The binder covers a mostly helical surface of a sigma factor from Eubacteriales, where aromatic and aliphatic side chains lie between several acidic residues and a lysine-bearing loop. All structures and effects on binding described here were inferred from computed models of the complex, and none was measured.

Target sequence: MGYSQSALVEGIKNKDVLAYEYMINKYTKTIYCLAYNILCQSLNREDIEECVSDVFLDAWVKINDFDQEKGNFRTWLLILTKCKALIYKRKKVLQMLLLSKD

Starting minibinder, 93 residues: MEEMLERMRELFRKSKNRDVRKFYYIVRAAFELWENQPLDREPSIPTVKAIITAFERMISYLKEKGESKELVEELEKEKEYFEKILEKLKEEQ

Predicted starting complex, target first:
């Protein structure tokens, strides 16, 4: 049950659940490490893991935005991870600001 | 269906088991397909099959571990709903 990058990307474009499962198995550690590095001083482990869940859903939804000619799939996933993690960080900053308005 | 997803999210947040988290991600992906289907046409056969596969994998895992019998029953009920939809779609072809 191994996938080349092109087969994996095509499987996700076709909404093949087995391809999605393979992506999760292959990339969870990498994605978690980046999200942790961005969020560890702001959020607890459970919220960071929820961010990882959102990254995989983003990849599933946005797979047609991936262009193999411009980069590799791993790099694209890390870009999605950085973007999602910064959204989570911004939400935390806003939450703290609203709580400080007494 | 939303209530089942929330129970699965609670299981996901409490569990350190990678398989539980993986199958939660898979079921979320299936729900996204269902919720984003065009309202003015029937769901596609591949979409319905993907949803059924997601439930089958989660059900198989939970049964193997002997965990969450109530969730398994709910998942099987939801899977049967989609299986009936699939049957109707195949009859129309």
């Amino acid at each position: 049950m191994g996938y080349s990058q092109s087969a994996l990307v095509e499987g996700i474009k076709n909404k093949d659940v087995l391809a999605y499962e393979y992506m999760i198995n292959k990339y969870t550690k990498t994605i978690y490490c980046l999200a942790y590095n961005i969020l560890c001083q702001s959020l607890n482990r459970e919220d960071i893991e929820e961010c990882v869940s959102d990254v995989f859903l983003d990849a599933w939804v946005k797979i047609n935005d991936f262009d193999q000619e411009k980069g590799n799939f791993r790099t694209w996933l890390l870009i999605l991870t950085k973007c999602k993690a910064l959204i989570y960080k911004r939400k935390k900053v806003l939450q703290m600001l609203l709580l400080s308005k007494d | 269906m939303e209530e089942m997803l929330e129970r699965m999210r609670e299981l996901f947040r409490k569990s350190k088991n990678r398989d539980v988290r993986k199958f939660y991600y898979i079921v979320r992906a299936a729900f996204e397909l269902w919720e984003n289907q065009p309202l003015d046409r029937e769901p596609s056969i591949p979409t319905v099959k993907a949803i059924i596969t997601a439930f089958e994998r989660m059900i198989s895992y939970l049964k193997e571990k002997g965990e969450s019998k109530e969730l398994v029953e709910e998942l099987e009920k939801e899977k049967e709903y989609f299986e009936k939809i699939l049957e109707k779609l195949k009859e129309e072809q």

The binder's first helix faced target Asp47, Glu49 and Glu50, its second crossed Tyr20, Ile24, Phe56 and Trp60, and its third reached Val17, Leu18 and Glu21. Each candidate was made from, and compared with, the best design so far, called the baseline. Substitutions always refer to the binder.

## Candidate 1

With p.Lys22Arg and p.Ala29Gly, predicted binding was greatly reduced. In the second helix, Lys22 had formed a salt bridge with target Glu21 and a hydrogen bond with Asn25, while Ala29 lay against target Tyr20 and Trp60. The variant could not be placed reliably. Glycine removes a methyl group and loosens helices, but either substitution could have been responsible.

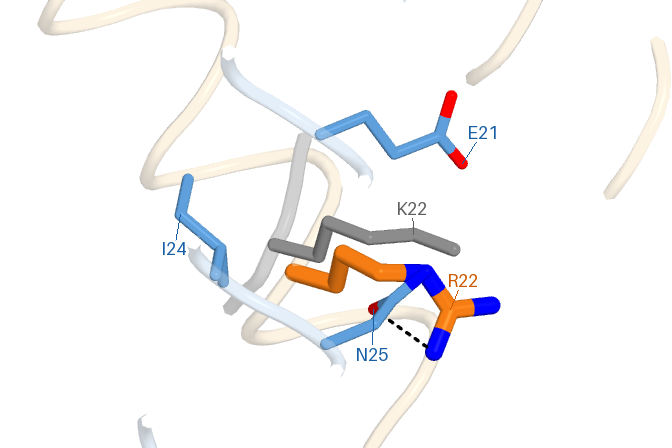
The p.Lys22Arg substitution, with the old side chain in gray, the new one in orange, and target Glu21, Ile24 and Asn25 in blue. Each close-up shows one of several predicted models, with close polar atoms joined by dashes; the discussion ignores those that don't recur across predictions.

## Candidate 2

The combination of p.Lys16Ala, p.Arg18Gly and p.Phe23Trp was computed to be highly unfavorable. The original residues had only grazed target Arg45, Thr28 and Glu21, respectively, so their contacts did not explain why no convincing complex emerged. Losing positive charge near an acidic surface may have contributed.

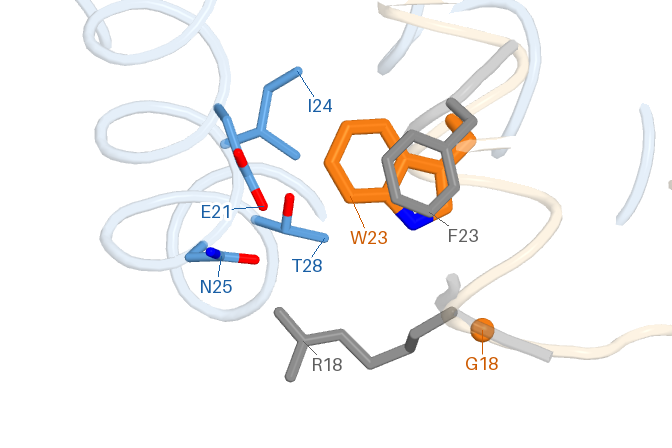
The p.Phe23Trp and p.Arg18Gly substitutions with target Glu21, Ile24, Asn25 and Thr28.

## Candidate 3

Together, p.Arg21Lys, p.Phe23Tyr and p.Tyr25Phe improved predicted binding and became the baseline. In the second helix, Lys21 gained a salt bridge with target Glu49, and Phe25 added target Val52 to its contacts with Ile24, Ser53 and Phe56. Binder Tyr23 made no consistent contact, and Leu33 lost target Trp60. The new charge pair and the removal of a hydroxyl from a largely nonpolar patch were both plausible contributors.

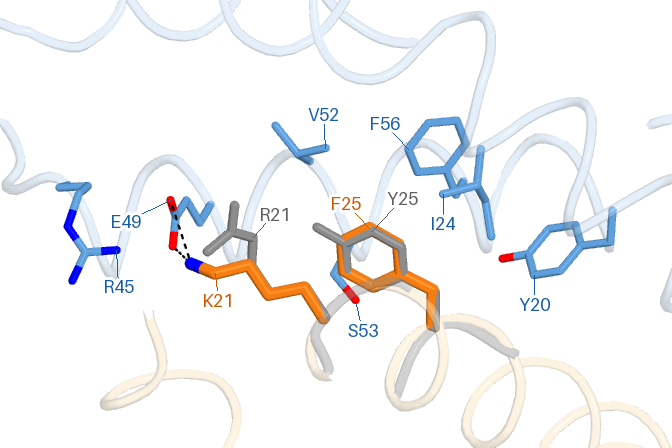
The p.Tyr25Phe and p.Arg21Lys substitutions among target residues including Ile24, Glu49, Val52 and Phe56.

## Candidate 4

A variant carrying p.Arg13Lys, p.Lys22Tyr and p.Leu33Trp was far less likely to bind, by the model. Binder Arg13 had paired with target Asp47 and Glu50, Lys22 with target Glu21, and Leu33 had touched target Lys15. The new arrangement was too uncertain to read, although tyrosine could not have preserved the Glu21 salt bridge.

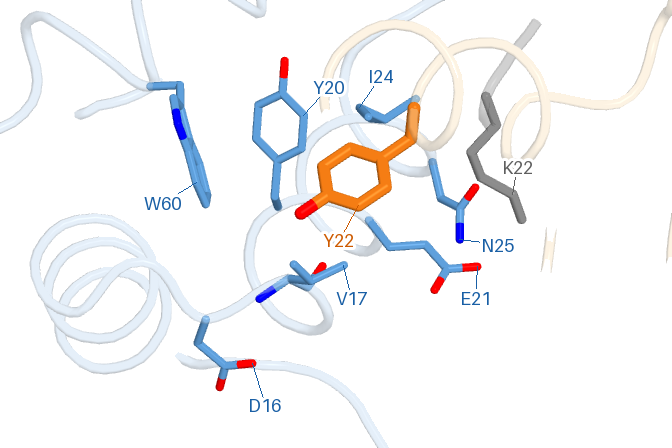
The p.Lys22Tyr substitution, overlaid on the earlier pose, near target Tyr20, Glu21, Ile24 and Asn25.

## Candidate 5

Introducing p.Lys21Arg, p.Lys22Arg and p.Arg57Leu sharply reduced predicted binding. The two lysines had formed salt bridges with target Glu49 and Glu21, while Arg57 in the third helix only brushed Glu21. No dependable pose remained. Arg21 had been compatible with the starting complex, so suspicion fell more on Arg22, shared with candidate 1, or on the charge lost at position 57.

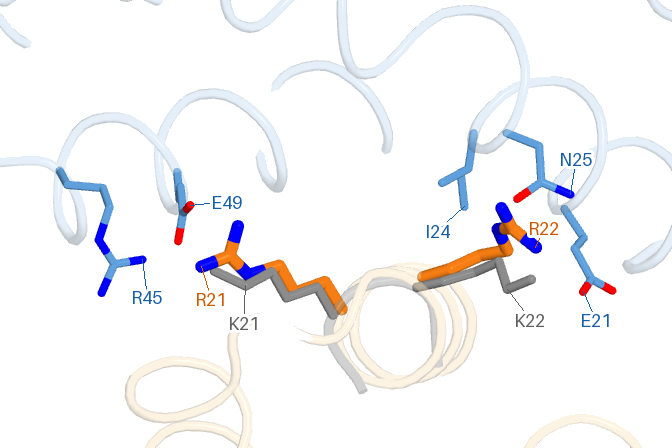
The p.Lys22Arg and p.Lys21Arg substitutions, overlaid on the earlier pose, with target Glu21, Ile24, Asn25, Arg45 and Glu49.

## Candidate 6

The design with p.Arg9Tyr, p.Arg13Asn and p.Tyr23Pro was expected to be a much weaker binder. Both first-helix arginines had paired with target Glu50, and Arg13 also with Asp47. Neutral replacements cannot form those bridges, and proline may have distorted the second helix. With the binder's placement unresolved, these explanations could not be separated.

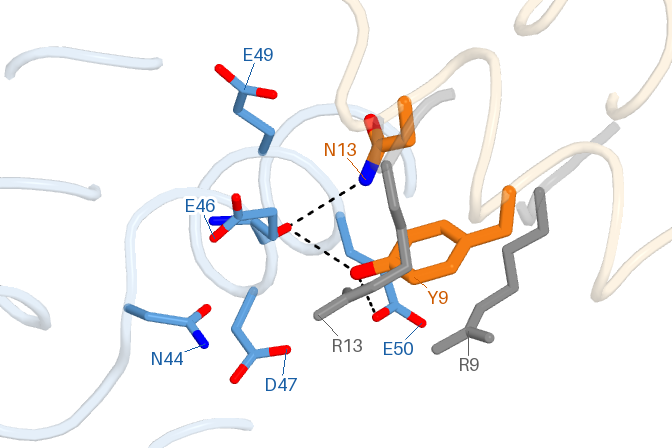
The p.Arg13Asn and p.Arg9Tyr substitutions with target Asn44, Glu46, Asp47, Glu49 and Glu50.

## Candidate 7

Combining p.Arg9Glu, p.Tyr23Thr and p.Phe25Trp was computed to be strongly unfavorable. Trp25 added contact with target Thr28 and a hydrogen bond to Ser53, while position 23 stayed off the interface. However, Glu9 lost the bridge to target Glu50, and binder Phe12 came away from Glu49 and Glu50. Charge repulsion at the first helix may have outweighed any benefit of the larger ring.

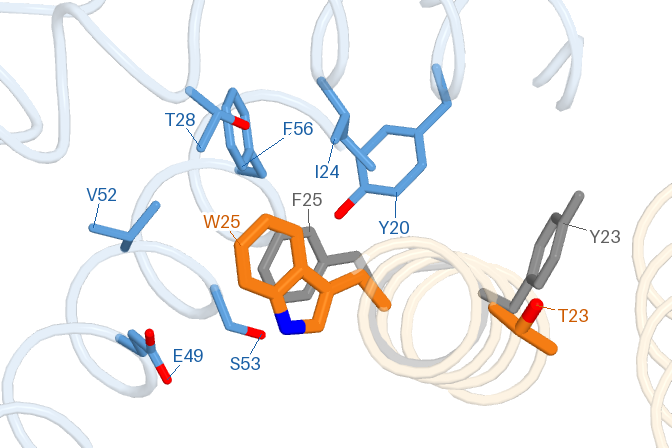
The p.Phe25Trp and p.Tyr23Thr substitutions with target residues including Ile24, Thr28, Ser53 and Phe56.

## Candidate 8

With p.Ser15Thr and p.Phe25Met, predicted binding improved, and both were carried forward. Loop residue Thr15 had no stable target contact. Met25 kept target Ile24 and Ser53 but gave up Val52 and Phe56. Elsewhere, binder Phe12 reached target Ser53, binder Thr47 hydrogen-bonded to the backbone of target Val17, and binder Lys21 no longer sat near the like charge of target Arg45. Flexible methionine may have let the helices settle better, though its effect was not isolated.

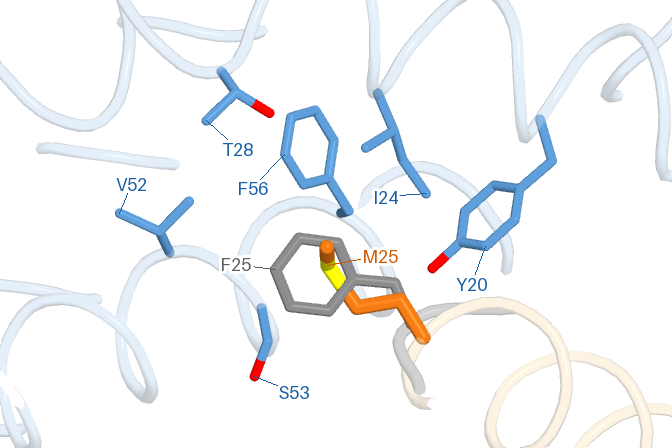
The p.Phe25Met substitution with target Tyr20, Ile24, Thr28, Val52, Ser53 and Phe56.

## Candidate 9

The set p.Ala30Pro, p.Leu33Glu and p.Pro43Met made the design more likely to bind, by the model, and became the baseline. Pro30 now rested on target Trp60. Glu33 turned a simple contact with target Lys15 into a salt bridge and also hydrogen-bonded to Trp60, whose indole NH suits a carboxylate. Met43, in the third helix, reached target Lys15. These gains apparently outweighed losses that included the hydrogen bond between the binder's Ala29 backbone and Trp60.

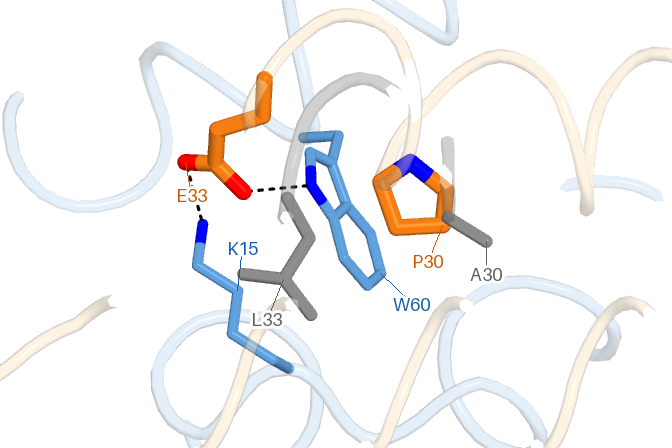
The p.Leu33Glu and p.Ala30Pro substitutions beside target Lys15 and Trp60.

## Candidate 10

After p.Arg9Gln and p.Phe12Ile, predicted binding was greatly reduced. Arg9 had paired with target Glu50, and Phe12 had lain across target Glu49 and Glu50. Neither replacement held a contact, and binder Arg13 lost both its salt bridges, suggesting that these first-helix residues engage as a unit.

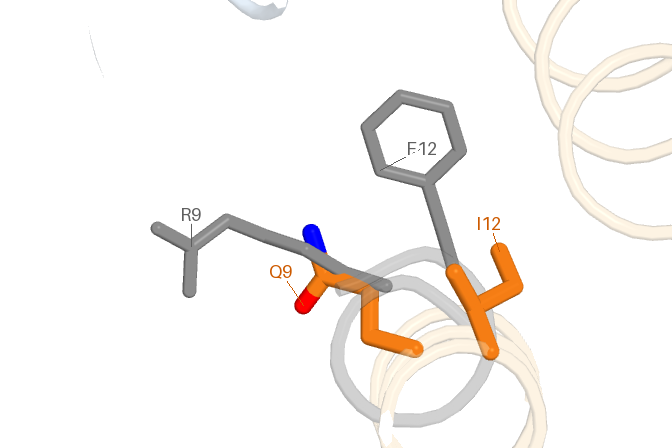
The p.Phe12Ile and p.Arg9Gln substitutions, with the old binder overlaid on the new pose and no target residue near enough to draw.

## Candidate 11

On its own, p.Ala54Glu was computed to be highly unfavorable. Ala54, in the third helix, had only skimmed target Val17, and the variant yielded no trustworthy complex. A larger, acidic side chain may have fitted poorly near nonpolar Val17 and the target's negatively charged Glu21.

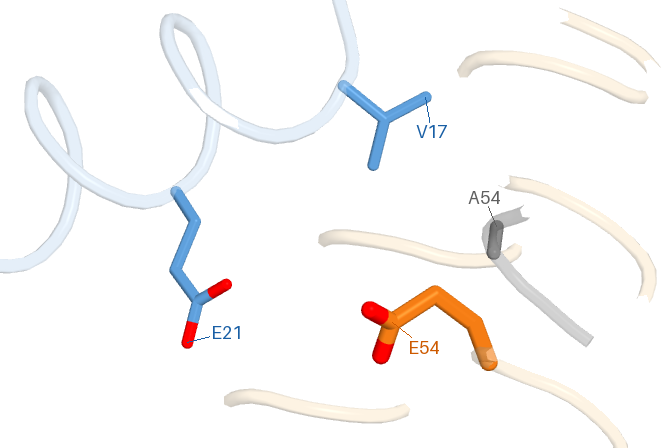
The p.Ala54Glu substitution with target Val17 and Glu21.

## Candidate 12

The p.Pro46Lys variant was expected to be a stronger binder and became the baseline. Lys46 kept the proline's contact with target Lys15 and added packing and a hydrogen bond with Asn14, while binder Gln37 reached target Val61. The benefit could have come from these contacts or from relieving the third helix of a proline.

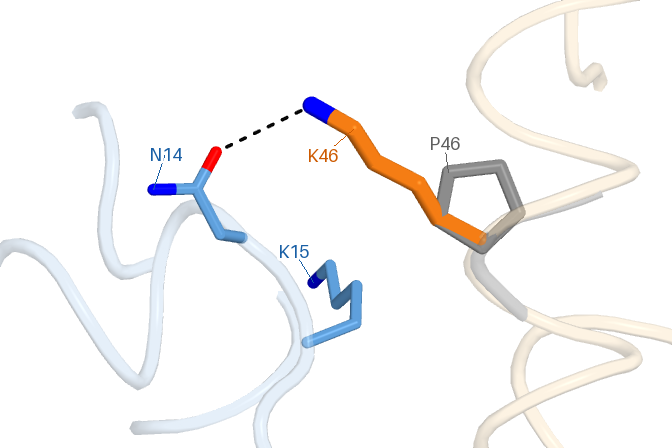
The p.Pro46Lys substitution beside target Asn14 and Lys15.

## Candidate 13

Together, p.Arg28Lys, p.Pro30Leu and p.Met43Phe left the design far less likely to bind, by the model. Arg28 had hydrogen-bonded to target Ser53 and paired with Asp54, while Pro30 and Met43 had touched target Trp60 and Lys15, respectively. No reliable pose was found. Lysine may have been unable to serve both of arginine's partners, or the bulkier replacements may have crowded the interface.

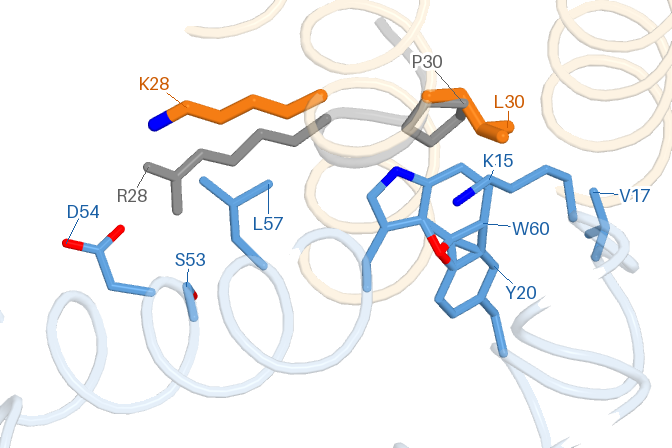
The p.Arg28Lys and p.Pro30Leu substitutions with target residues including Lys15, Ser53, Asp54 and Trp60.

## Candidate 14

With p.Thr53Gln, predicted binding was essentially unchanged, and the baseline kept threonine. Both side chains lay against target Val17, suggesting that this third-helix contact tolerates some variation in length and branching.

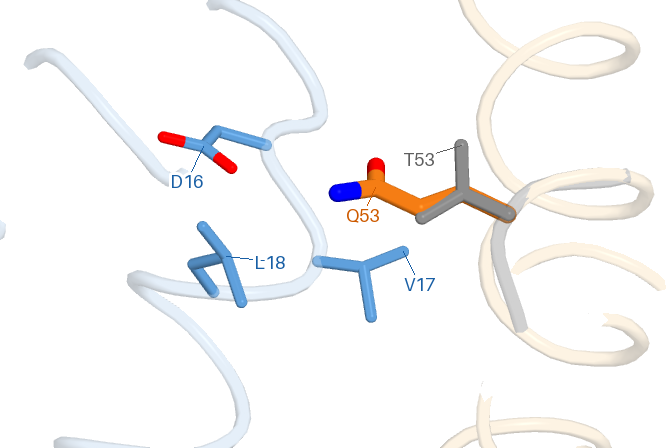
The p.Thr53Gln substitution with target Asp16, Val17 and Leu18.

## Candidate 15

The pair p.Lys21Tyr and p.Lys22Leu reduced predicted binding. Tyr21 hydrogen-bonded to the target backbone at Glu49 and Ser53, and Leu22 still touched target Glu21 and Ile24. However, both lysine salt bridges disappeared, as did the hydrogen bond to target Asn25 and binder Arg13's bridge to Asp47. Neutral contacts seemed an incomplete replacement for charge pairing.

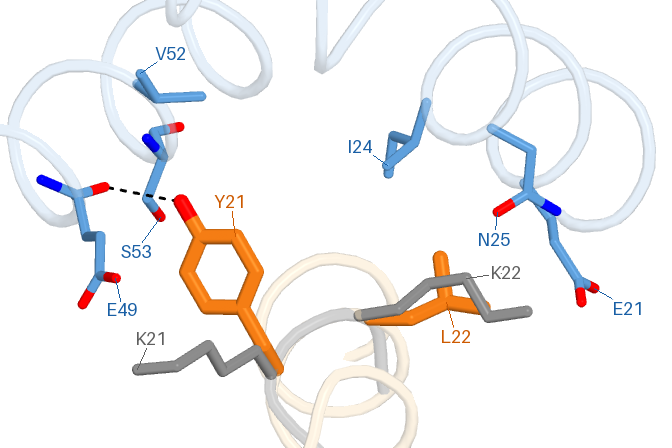
The p.Lys22Leu and p.Lys21Tyr substitutions with target Glu21, Ile24, Asn25, Glu49, Val52 and Ser53.

## Candidate 16

The p.Lys46Ala substitution was computed to be about neutral, so lysine stayed. Ala46 retained contact with target Lys15 but lost Asn14. That hydrogen bond therefore appeared dispensable, and removing proline became the likelier explanation for candidate 12.

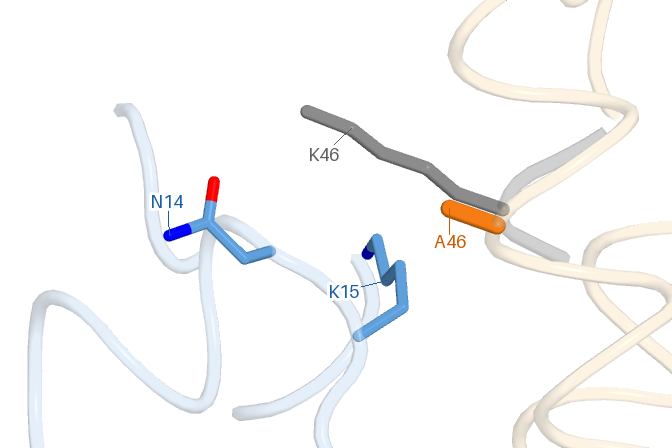
The p.Lys46Ala substitution beside target Asn14 and Lys15.

## Candidate 17

With p.Pro30Asp, the design was expected to be a much weaker binder. Pro30 had rested on target Trp60, whereas aspartate only grazed target Val17. Binder Met43 also lost target Lys15, and Gln37 lost target Val61. A carboxylate was probably costly to accommodate in this nonpolar spot.

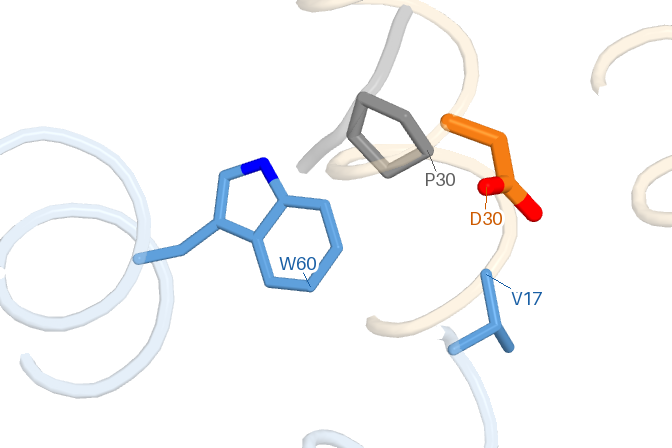
The p.Pro30Asp substitution with target Val17 and Trp60.

## The resulting design

Candidate 12 was the best overall, with predicted binding greatly improved over the start and a confidently modelled interface. It carried p.Ser15Thr, p.Arg21Lys, p.Phe23Tyr, p.Tyr25Met, p.Ala30Pro, p.Leu33Glu, p.Pro43Met and p.Pro46Lys.

Final sequence: MEEMLERMRELFRKTKNRDVKKYYMIVRAPFEEWENQPLDREMSIKTVKAIITAFERMISYLKEKGESKELVEELEKEKEYFEKILEKLKEEQ

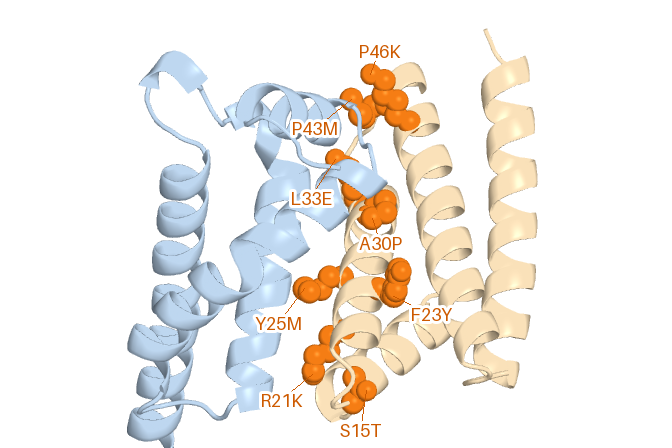
The final complex, with the target in pale blue, the binder in pale orange and side chains that differ from the start as orange spheres.

## What the predictions favored

The predictions favored positive side chains facing the target's acids: binder Arg9 and Arg13 at Glu50 and Asp47, Lys21 at Glu49, Lys22 at Glu21 and Arg28 at Asp54, with binder Phe12 supporting the first helix. In the center they favored flexible, nonpolar Met25 against target Ile24 and Phe56, and compact Ala29 and Pro30 against target Trp60. An acid suited binder position 33, where it met target Lys15 and Trp60. Binder position 46 accepted lysine or alanine, and position 53 threonine or glutamine.

The clearest things to avoid, each tested alone, were aspartate at binder position 30 and glutamate at 54. The models also disfavored every candidate that replaced Arg9 or Lys22 or put glycine in the second helix, although those warnings, like most of the preferences above, rested on substitutions made in combination.